The target is a DJ-1/PfpI domain-containing protein.

Target sequence: MRAVFVIAKQNFRDEELFHSKEELEKKGIQTKIASTIKGPCLGSKGETAEAELSLEEINSDEFDAIVFVGGSGSSVFFNNKTALSLARTFFEEKKVVGAICIAPSILANAWLLKGKKVTSFPSEESNLKEKGAKYTGKPVESDGKIITANGPGAARDFGKKIVELLA

Starting nanobody, numbered sequentially along the chain: QVQLQESGGGLVQAGGSLRLSCAASGRSLSKDAMGWFRQAPGKEREFVAAIVGIEGITNYADSVKGRFTISRDNAKNTVYLQMNSLKPEDTAVYYCAATIVRPGGRGDRYWGQGTQVTVSS

Backbone model:
Amino acid sequence: MRAVFVIAKQNFRDEELFHSKEELEKKGIQTKIASTIKGPCLGSKGETAEAELSLEEINSDEFDAIVFVGGSGSSVFFNNKTALSLARTFFEEKKVVGAICIAPSILANAWLLKGKKVTSFPSEESNLKEKGAKYTGKPVESDGKIITANGPGAARDFGKKIVELLA
Amino acid sequence: QVQLQESGGGLVQAGGSLRLSCAASGRSLSKDAMGWFRQAPGKEREFVAAIVGIEGITNYADSVKGRFTISRDNAKNTVYLQMNSLKPEDTAVYYCAATIVRPGGRGDRYWGQGTQVTVSS
Repeated sequence: MRAVFVIAKQNFRDEELFHSKEELEKKGIQTKIASTIKGPCLGSKGETAEAELSLEEINSDEFDAIVFVGGSGSSVFFNNKTALSLARTFFEEKKVVGAICIAPSILANAWLLKGKKVTSFPSEESNLKEKGAKYTGKPVESDGKIITANGPGAARDFGKKIVELLA
Repeated sequence: QVQLQESGGGLVQAGGSLRLSCAASGRSLSKDAMGWFRQAPGKEREFVAAIVGIEGITNYADSVKGRFTISRDNAKNTVYLQMNSLKPEDTAVYYCAATIVRPGGRGDRYWGQGTQVTVSS
């Protein structure tokens, strides 16, 4: 099982990446990190992560899950055509599509959430509802292969739920 | 293998300014991350500011945005923290940190010994 985490170049939320990634790795799931371009990325809490892939280098055949990490910087993906297309491709291929914090708006903007039970950071509630989602506001929510979470405090449970969906 | 030496701490009145320096040795850090954390008495160490990569991408903690500026001189392998409009709440030991970036994960973190900044009201 293989997962790709998508993070912003700046201001990704450290816990949302590292805690969820750690839960996947504990269960033997291989992980890679991608961003808009390859190279070092800087989290809002001062941690760093190396993006091994650009978005364009993500091949869905190589992964069983795509996970969009939040943080204020992840808004760069909200209207990024490649990010939206990746979310759609993984969904159409019946693979796990995850998003945490503000990142569920990426899935909403890709029109993947109509009729789906979802959560997010509170700032994104109106956008998700406008795009047809059934907003629950729970810390972690899943509907089929779509999994969402509301922020850094949910990062470990988010990761554990992704593991369950990949099992 | 990486050593960090901070300087520039001291006592200053509220509203004043200080500039911290951190010289690195052992390897060039121009492609890696350098930054500052601080620890007030009885509190956990918290992030202040960082600069990463050749592009010089920067981040700041919300509590210091607009008042503090991080910069780097790659020729001197040195990072600076310009601290303006200082408040008593900025009183802490300031630690320089360097992170050697690794593919696909967290990097290796190195710390200086710290420099005291005290802001009197």

Every structure and binding outcome here is a computed prediction, and none has been measured.

Q: How does the binder mutation N59L, in CDR2, fare?

A: It scores below the starting design, which remains the parent sequence. Asn59 hydrogen-bonds to the target's Asn11 and the backbone of Leu42 and Gly43, and rests against Leu42. Leucine's side chain cannot form these bonds, which may be why the variant has no reliable predicted placement.

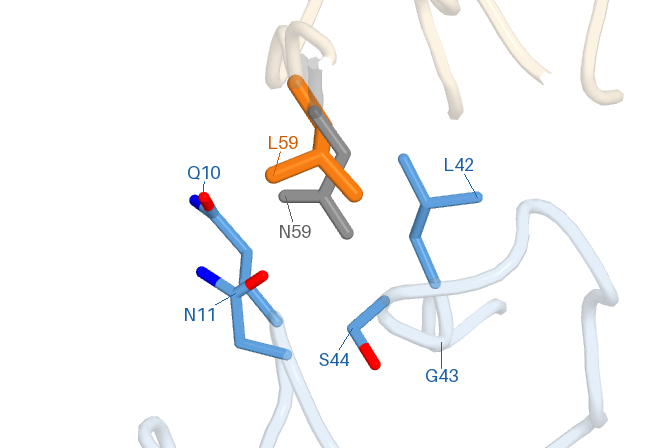
N59L beside target Gln10, Asn11, Leu42, Gly43 and Ser44, with the old side chain gray, the new one orange and target residues blue. Each close-up shows one of several predicted models, with close polar atoms joined by dashes; the text counts only contacts that most of the models share.

Q: What comes of G105L, in CDR3?

A: The variant scores below the parent sequence. Gly105 lightly brushes the target's Phe18, Lys21, Ile33 and Thr48 through Glu50, whereas leucine only grazes Thr48 and Ala49. The added bulk finds no real packing and may restrict the loop.

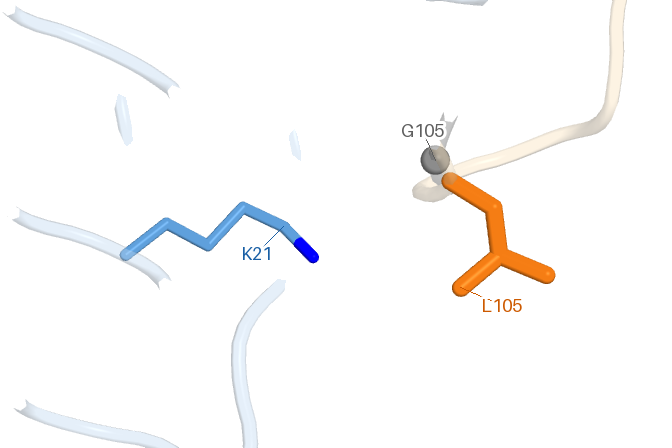
G105L with target Lys21.

Q: What happens when T99A shortens a CDR3 side chain?

A: It scores far below the parent sequence. Thr99 only skims the target's Thr48, yet with alanine the complex cannot be modelled with confidence. So faint a contact does not explain the drop; threonine may help support the loop.

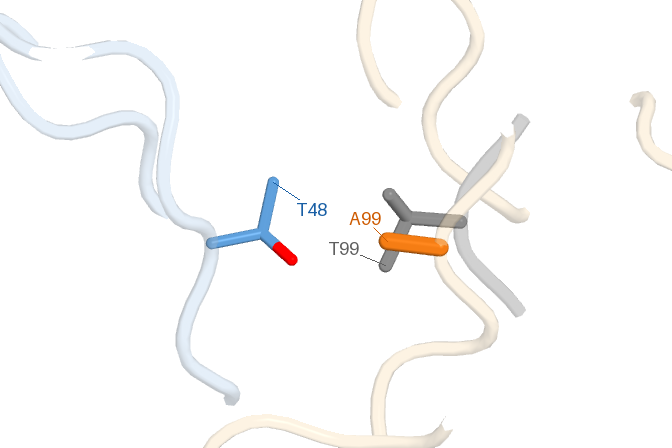
T99A with target Thr48.

Q: How does G104D, also in CDR3, compare?

A: This mutation lands far below the parent sequence. The backbone of Gly104 hydrogen-bonds to the target's Lys21, and the aspartate variant has no dependable docking position. The loop may need glycine's flexibility, or the charge may be unwelcome near the target's Glu50 and Glu52.

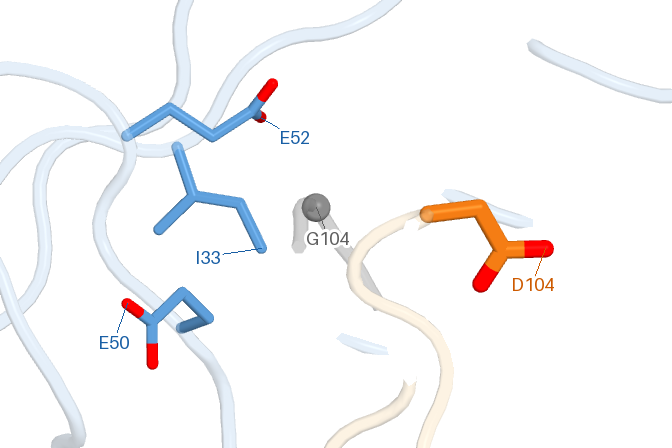
G104D laid onto the earlier design's pose, with target Ile33, Glu50 and Glu52.

Q: What does V52L do in CDR2?

A: It scores far above the parent sequence and takes its place. Val52 lies against the target's Pro40 and Leu42, and the longer leucine reaches Cys41 too, probably filling this nonpolar patch better. Elsewhere, binder Ile57 gains packing with target Leu42, binder Thr99 settles against target Thr48, and binder Asn59 adds a hydrogen bond to target Gln10. The bond from binder Gly104 to target Lys21 is lost.

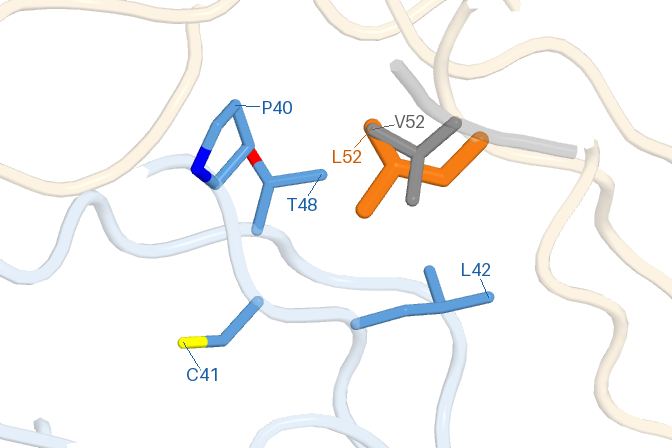
V52L with target Pro40, Cys41, Leu42 and Thr48.

Q: With Leu52 in place, how does R106F in CDR3 fare?

A: The result is far below the parent sequence. Arg106 lies against the target's Phe18 and Glu47 and forms a salt bridge with Glu47. Phenylalanine keeps only the Phe18 contact, suggesting that the positive charge matters. Binder Ile57 also leaves target Leu42, and binder Gly107 loses its backbone bond to target Thr48.

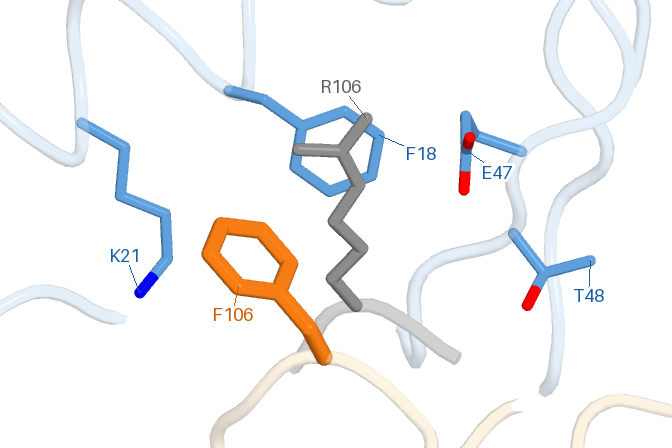
R106F with target Phe18, Lys21, Glu47 and Thr48.

Q: What follows from G107V, the next position along?

A: Valine scores far below the parent sequence. Gly107 makes a backbone-to-backbone hydrogen bond with the target's Thr48, while the variant's position on the target is uncertain. A branched side chain may crowd this close approach or disfavor the loop's shape.

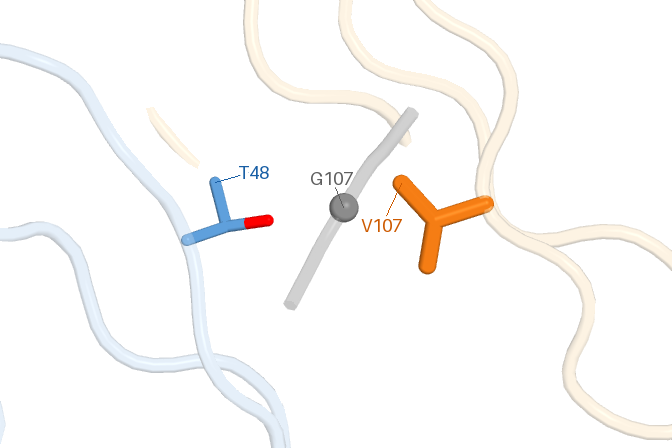
G107V laid onto the earlier design's pose, with target Thr48.

Q: How does T58N, in CDR2, compare?

A: It scores about level with the parent sequence, and Thr58 stays. Both residues hydrogen-bond to the target's Gln10 through their backbone, so exchanging one small polar side chain for another plausibly changes little.

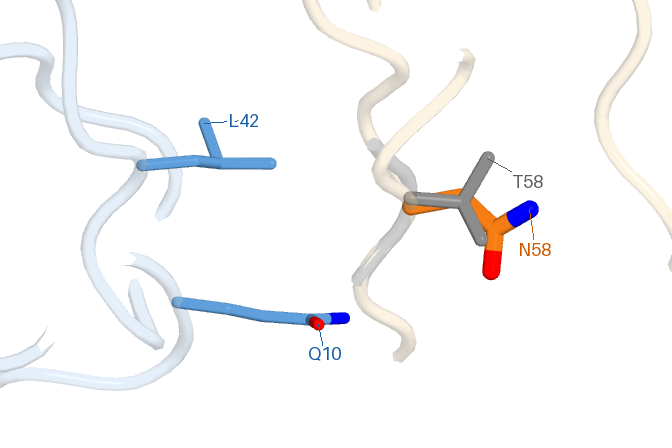
T58N with target Gln10 and Leu42.

Q: What is the effect of I57F, in the same loop?

A: This trial scores below the parent sequence. Ile57 nestles against the target's Lys9, Gln10 and Leu42. Phenylalanine keeps Lys9 and Gln10 but loses Leu42, and binder Asn59 no longer bonds to target Gln10. The flat ring seems to fit less well than a branched aliphatic chain.

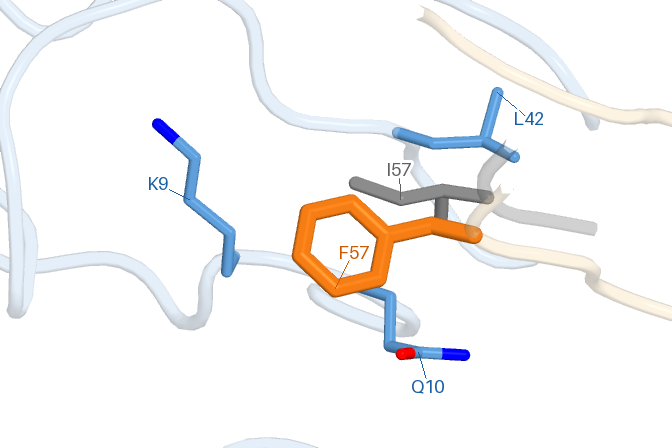
I57F with target Lys9, Gln10 and Leu42.

Q: How does an aromatic residue fare in CDR3 with G105Y?

A: It falls far below the parent sequence. In that design, Gly105 forms a backbone-to-backbone hydrogen bond with the target's Glu50. Tyrosine loses it and merely brushes the target's Phe18, Thr48 and Ala49. Together with the leucine trial, this suggests that bulk here hinders the loop's close approach.

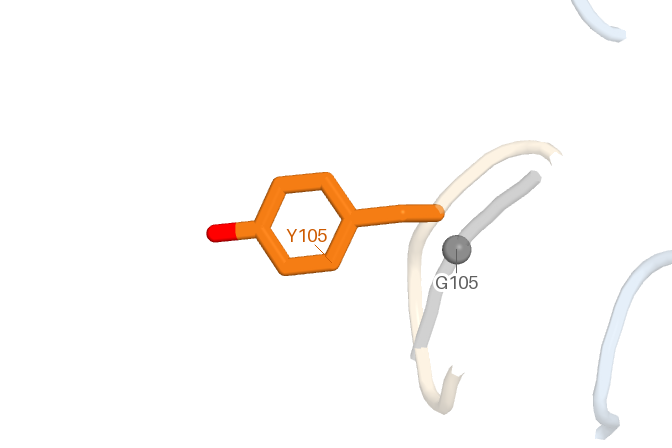
G105Y, with no target residue near enough to be drawn.

Q: What happens when N59D puts an acid in CDR2?

A: The variant scores far below the parent sequence. Asn59 now bonds to the target's Gln10 and Asn11 as well as the backbone of Leu42 and Gly43. Aspartate has nearly the same shape but yields no trustworthy model of the complex, perhaps because it trades a hydrogen-bond donor for a negative charge.

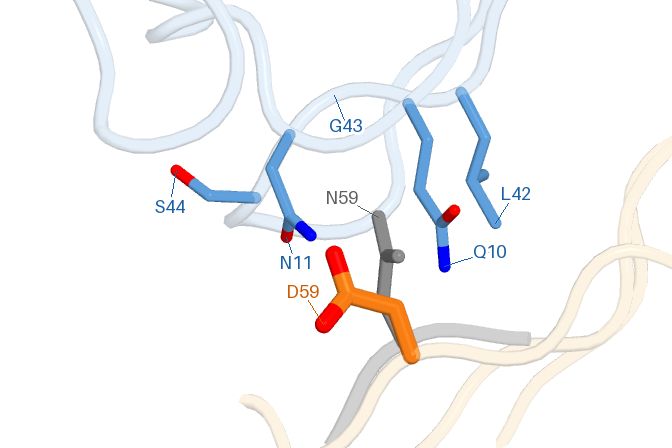
N59D laid onto the earlier design's pose, with target Gln10, Asn11, Leu42, Gly43 and Ser44.

Q: And N59H at the same position?

A: Histidine also scores far below the parent sequence, and its binding arrangement is unresolved. It can donate and accept hydrogen bonds, but its larger ring probably cannot reproduce the geometry of Asn59's bonds to the target. All the replacements tried point to a need for a compact, neutral amide.

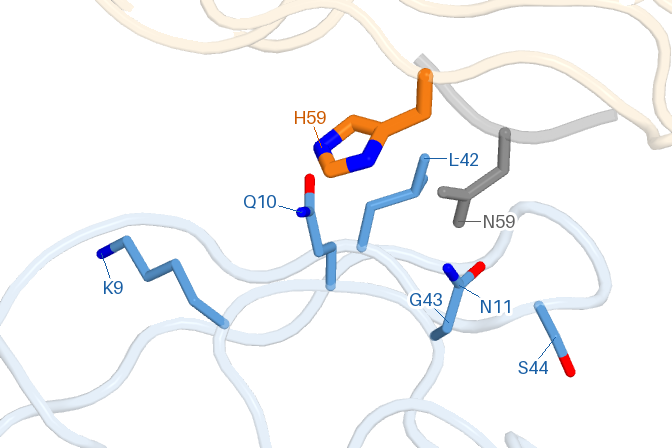
N59H with target Lys9, Gln10, Asn11, Leu42, Gly43 and Ser44.

Q: Where does L52E, in CDR2, leave the design?

A: Far below the parent sequence. Leu52 covers the target's Pro40, Cys41 and Leu42, whereas the glutamate variant cannot be placed reliably. Burying a carboxylate against this nonpolar patch is likely to be costly.

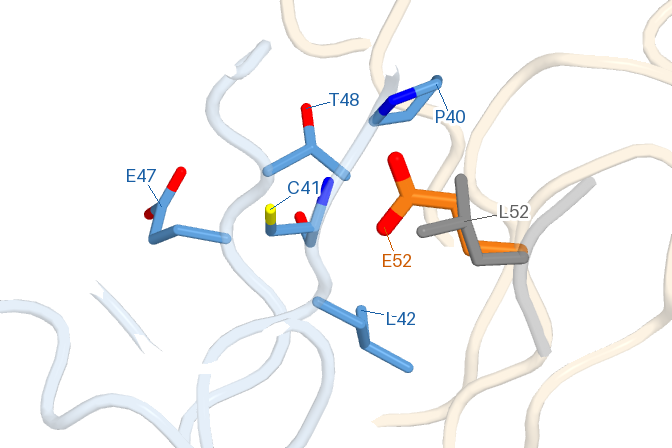
L52E laid onto the earlier design's pose, with target Pro40, Cys41, Leu42, Glu47 and Thr48.

Q: What does P103I do in CDR3?

A: It scores above the parent sequence and is carried forward. Pro103 hardly reaches the target's Glu50, while isoleucine lies against Glu50 and Glu52, presumably along their nonpolar stems. Binder Val101 gains contact with target Thr48, and binder Gly104 regains its bond to target Lys21. In exchange, binder Ile57 leaves target Lys9 and binder Gly107 loses its bond to target Thr48. Both the new packing and a freer backbone may contribute.

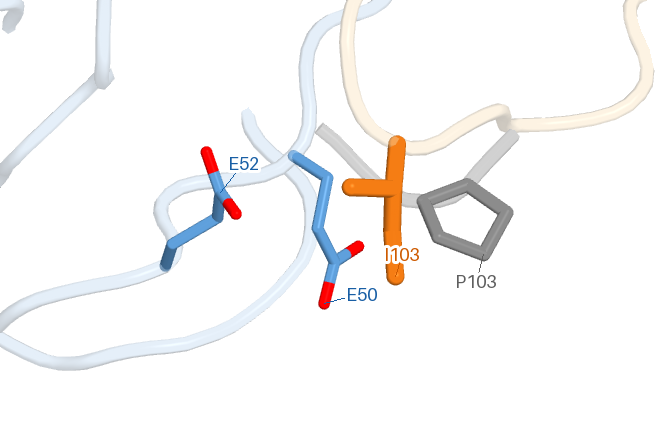
P103I with target Glu50 and Glu52.

Q: With Leu52 and Ile103 in place, how does T58I in CDR2 fare?

A: Isoleucine scores above the parent sequence, and this variant becomes the new parent. The backbone hydrogen bond to the target's Gln10 is unchanged, so the contacts do not explain the gain. Since asparagine made little difference earlier, a more hydrophobic side chain may help by steadying the binder locally.

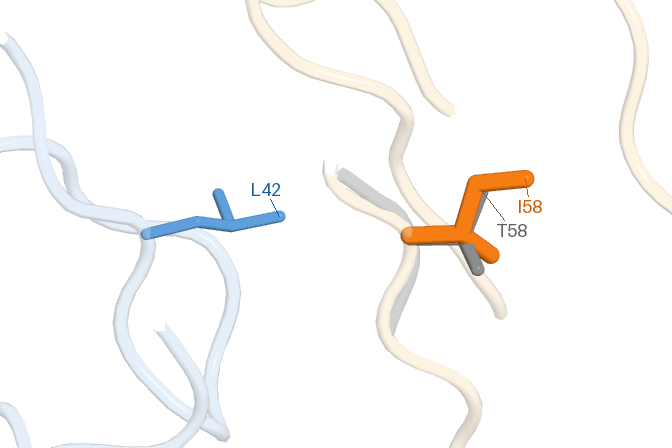
T58I with target Leu42.

Q: What comes of enlarging a CDR2 side chain with L52F?

A: The mutation scores far below the parent sequence. Phenylalanine keeps leucine's contacts with the target's Pro40, Cys41 and Leu42 and adds Thr48. However, binder Val101 loses target Pro40 and Thr48, and binder Asn59 loses its bond to target Gln10. The ring appears to displace its neighbors, so a residue can touch more of the target while the design does worse.

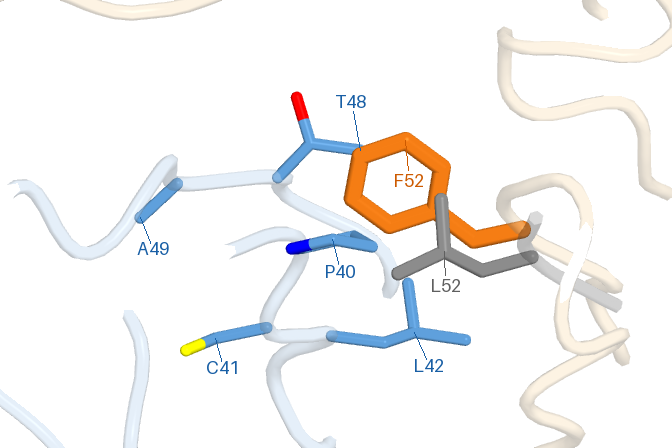
L52F with target Pro40, Cys41, Leu42, Thr48 and Ala49.

Q: How does I57S, in CDR2, compare?

A: Serine comes in far below the parent sequence. Ile57 sits snugly against the target's Gln10 and Leu42, which the small polar serine only grazes. Taken with the phenylalanine trial, this suggests that the position needs nonpolar bulk of a suitable shape.

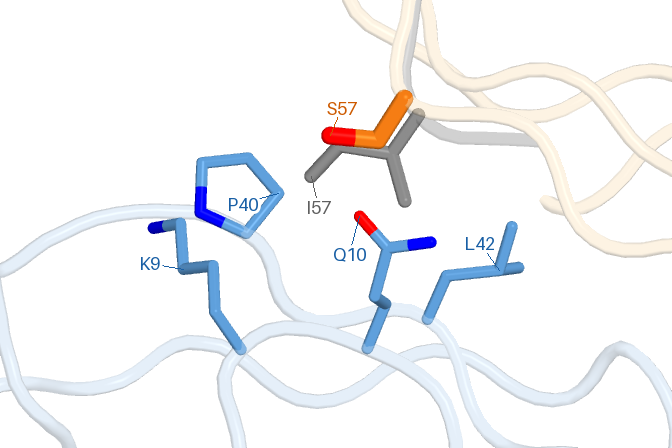
I57S with target Lys9, Gln10, Pro40 and Leu42.

The best design overall carries V52L, T58I and P103I. It scores far above the starting design, and its interface is predicted with confidence.

Final sequence: QVQLQESGGGLVQAGGSLRLSCAASGRSLSKDAMGWFRQAPGKEREFVAAILGIEGIINYADSVKGRFTISRDNAKNTVYLQMNSLKPEDTAVYYCAATIVRIGGRGDRYWGQGTQVTVSS

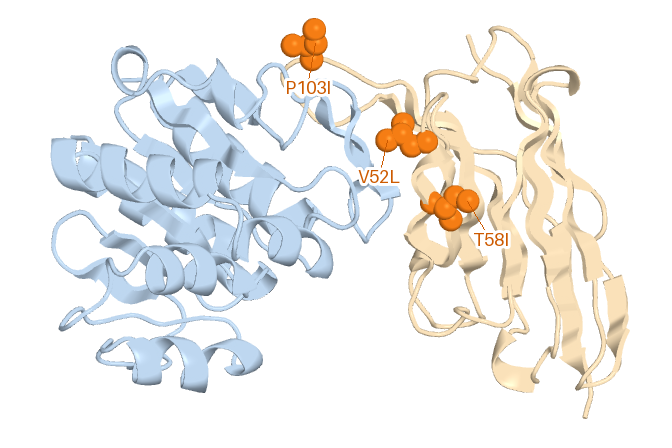
The whole final complex, with the target pale blue, the binder pale orange and the side chains that differ from the start as orange spheres.

Against this target, the predictions favor medium-sized aliphatic side chains around its Pro40, Cys41 and Leu42: leucine at binder position 52 and isoleucine at 57. Beside them, binder Asn59 supplies hydrogen bonds to the target's Gln10, Asn11 and the backbone of Leu42 and Gly43. Binder position 58 bonds through its backbone and does best with isoleucine among the residues tried. Binder Phe47 and Ala50, never varied, lie against target residues 44 to 46 and Leu42, respectively.

In CDR3, the predictions favor Thr99 against the target's Thr48, Ile103 along its Glu50 and Glu52, and glycines at binder positions 104, 105 and 107. Binder Arg106 suits the acidic surface, forming salt bridges with target Glu22 and Glu47 in the final model, where the untested binder Arg109 also pairs with Glu47.

The changes predicted to be unfavorable on the binder are a charge or aromatic ring at 52, a ring or small polar residue at 57, replacing Asn59, trimming Thr99, swapping Arg106 for an uncharged ring, and adding bulk at those CDR3 glycines.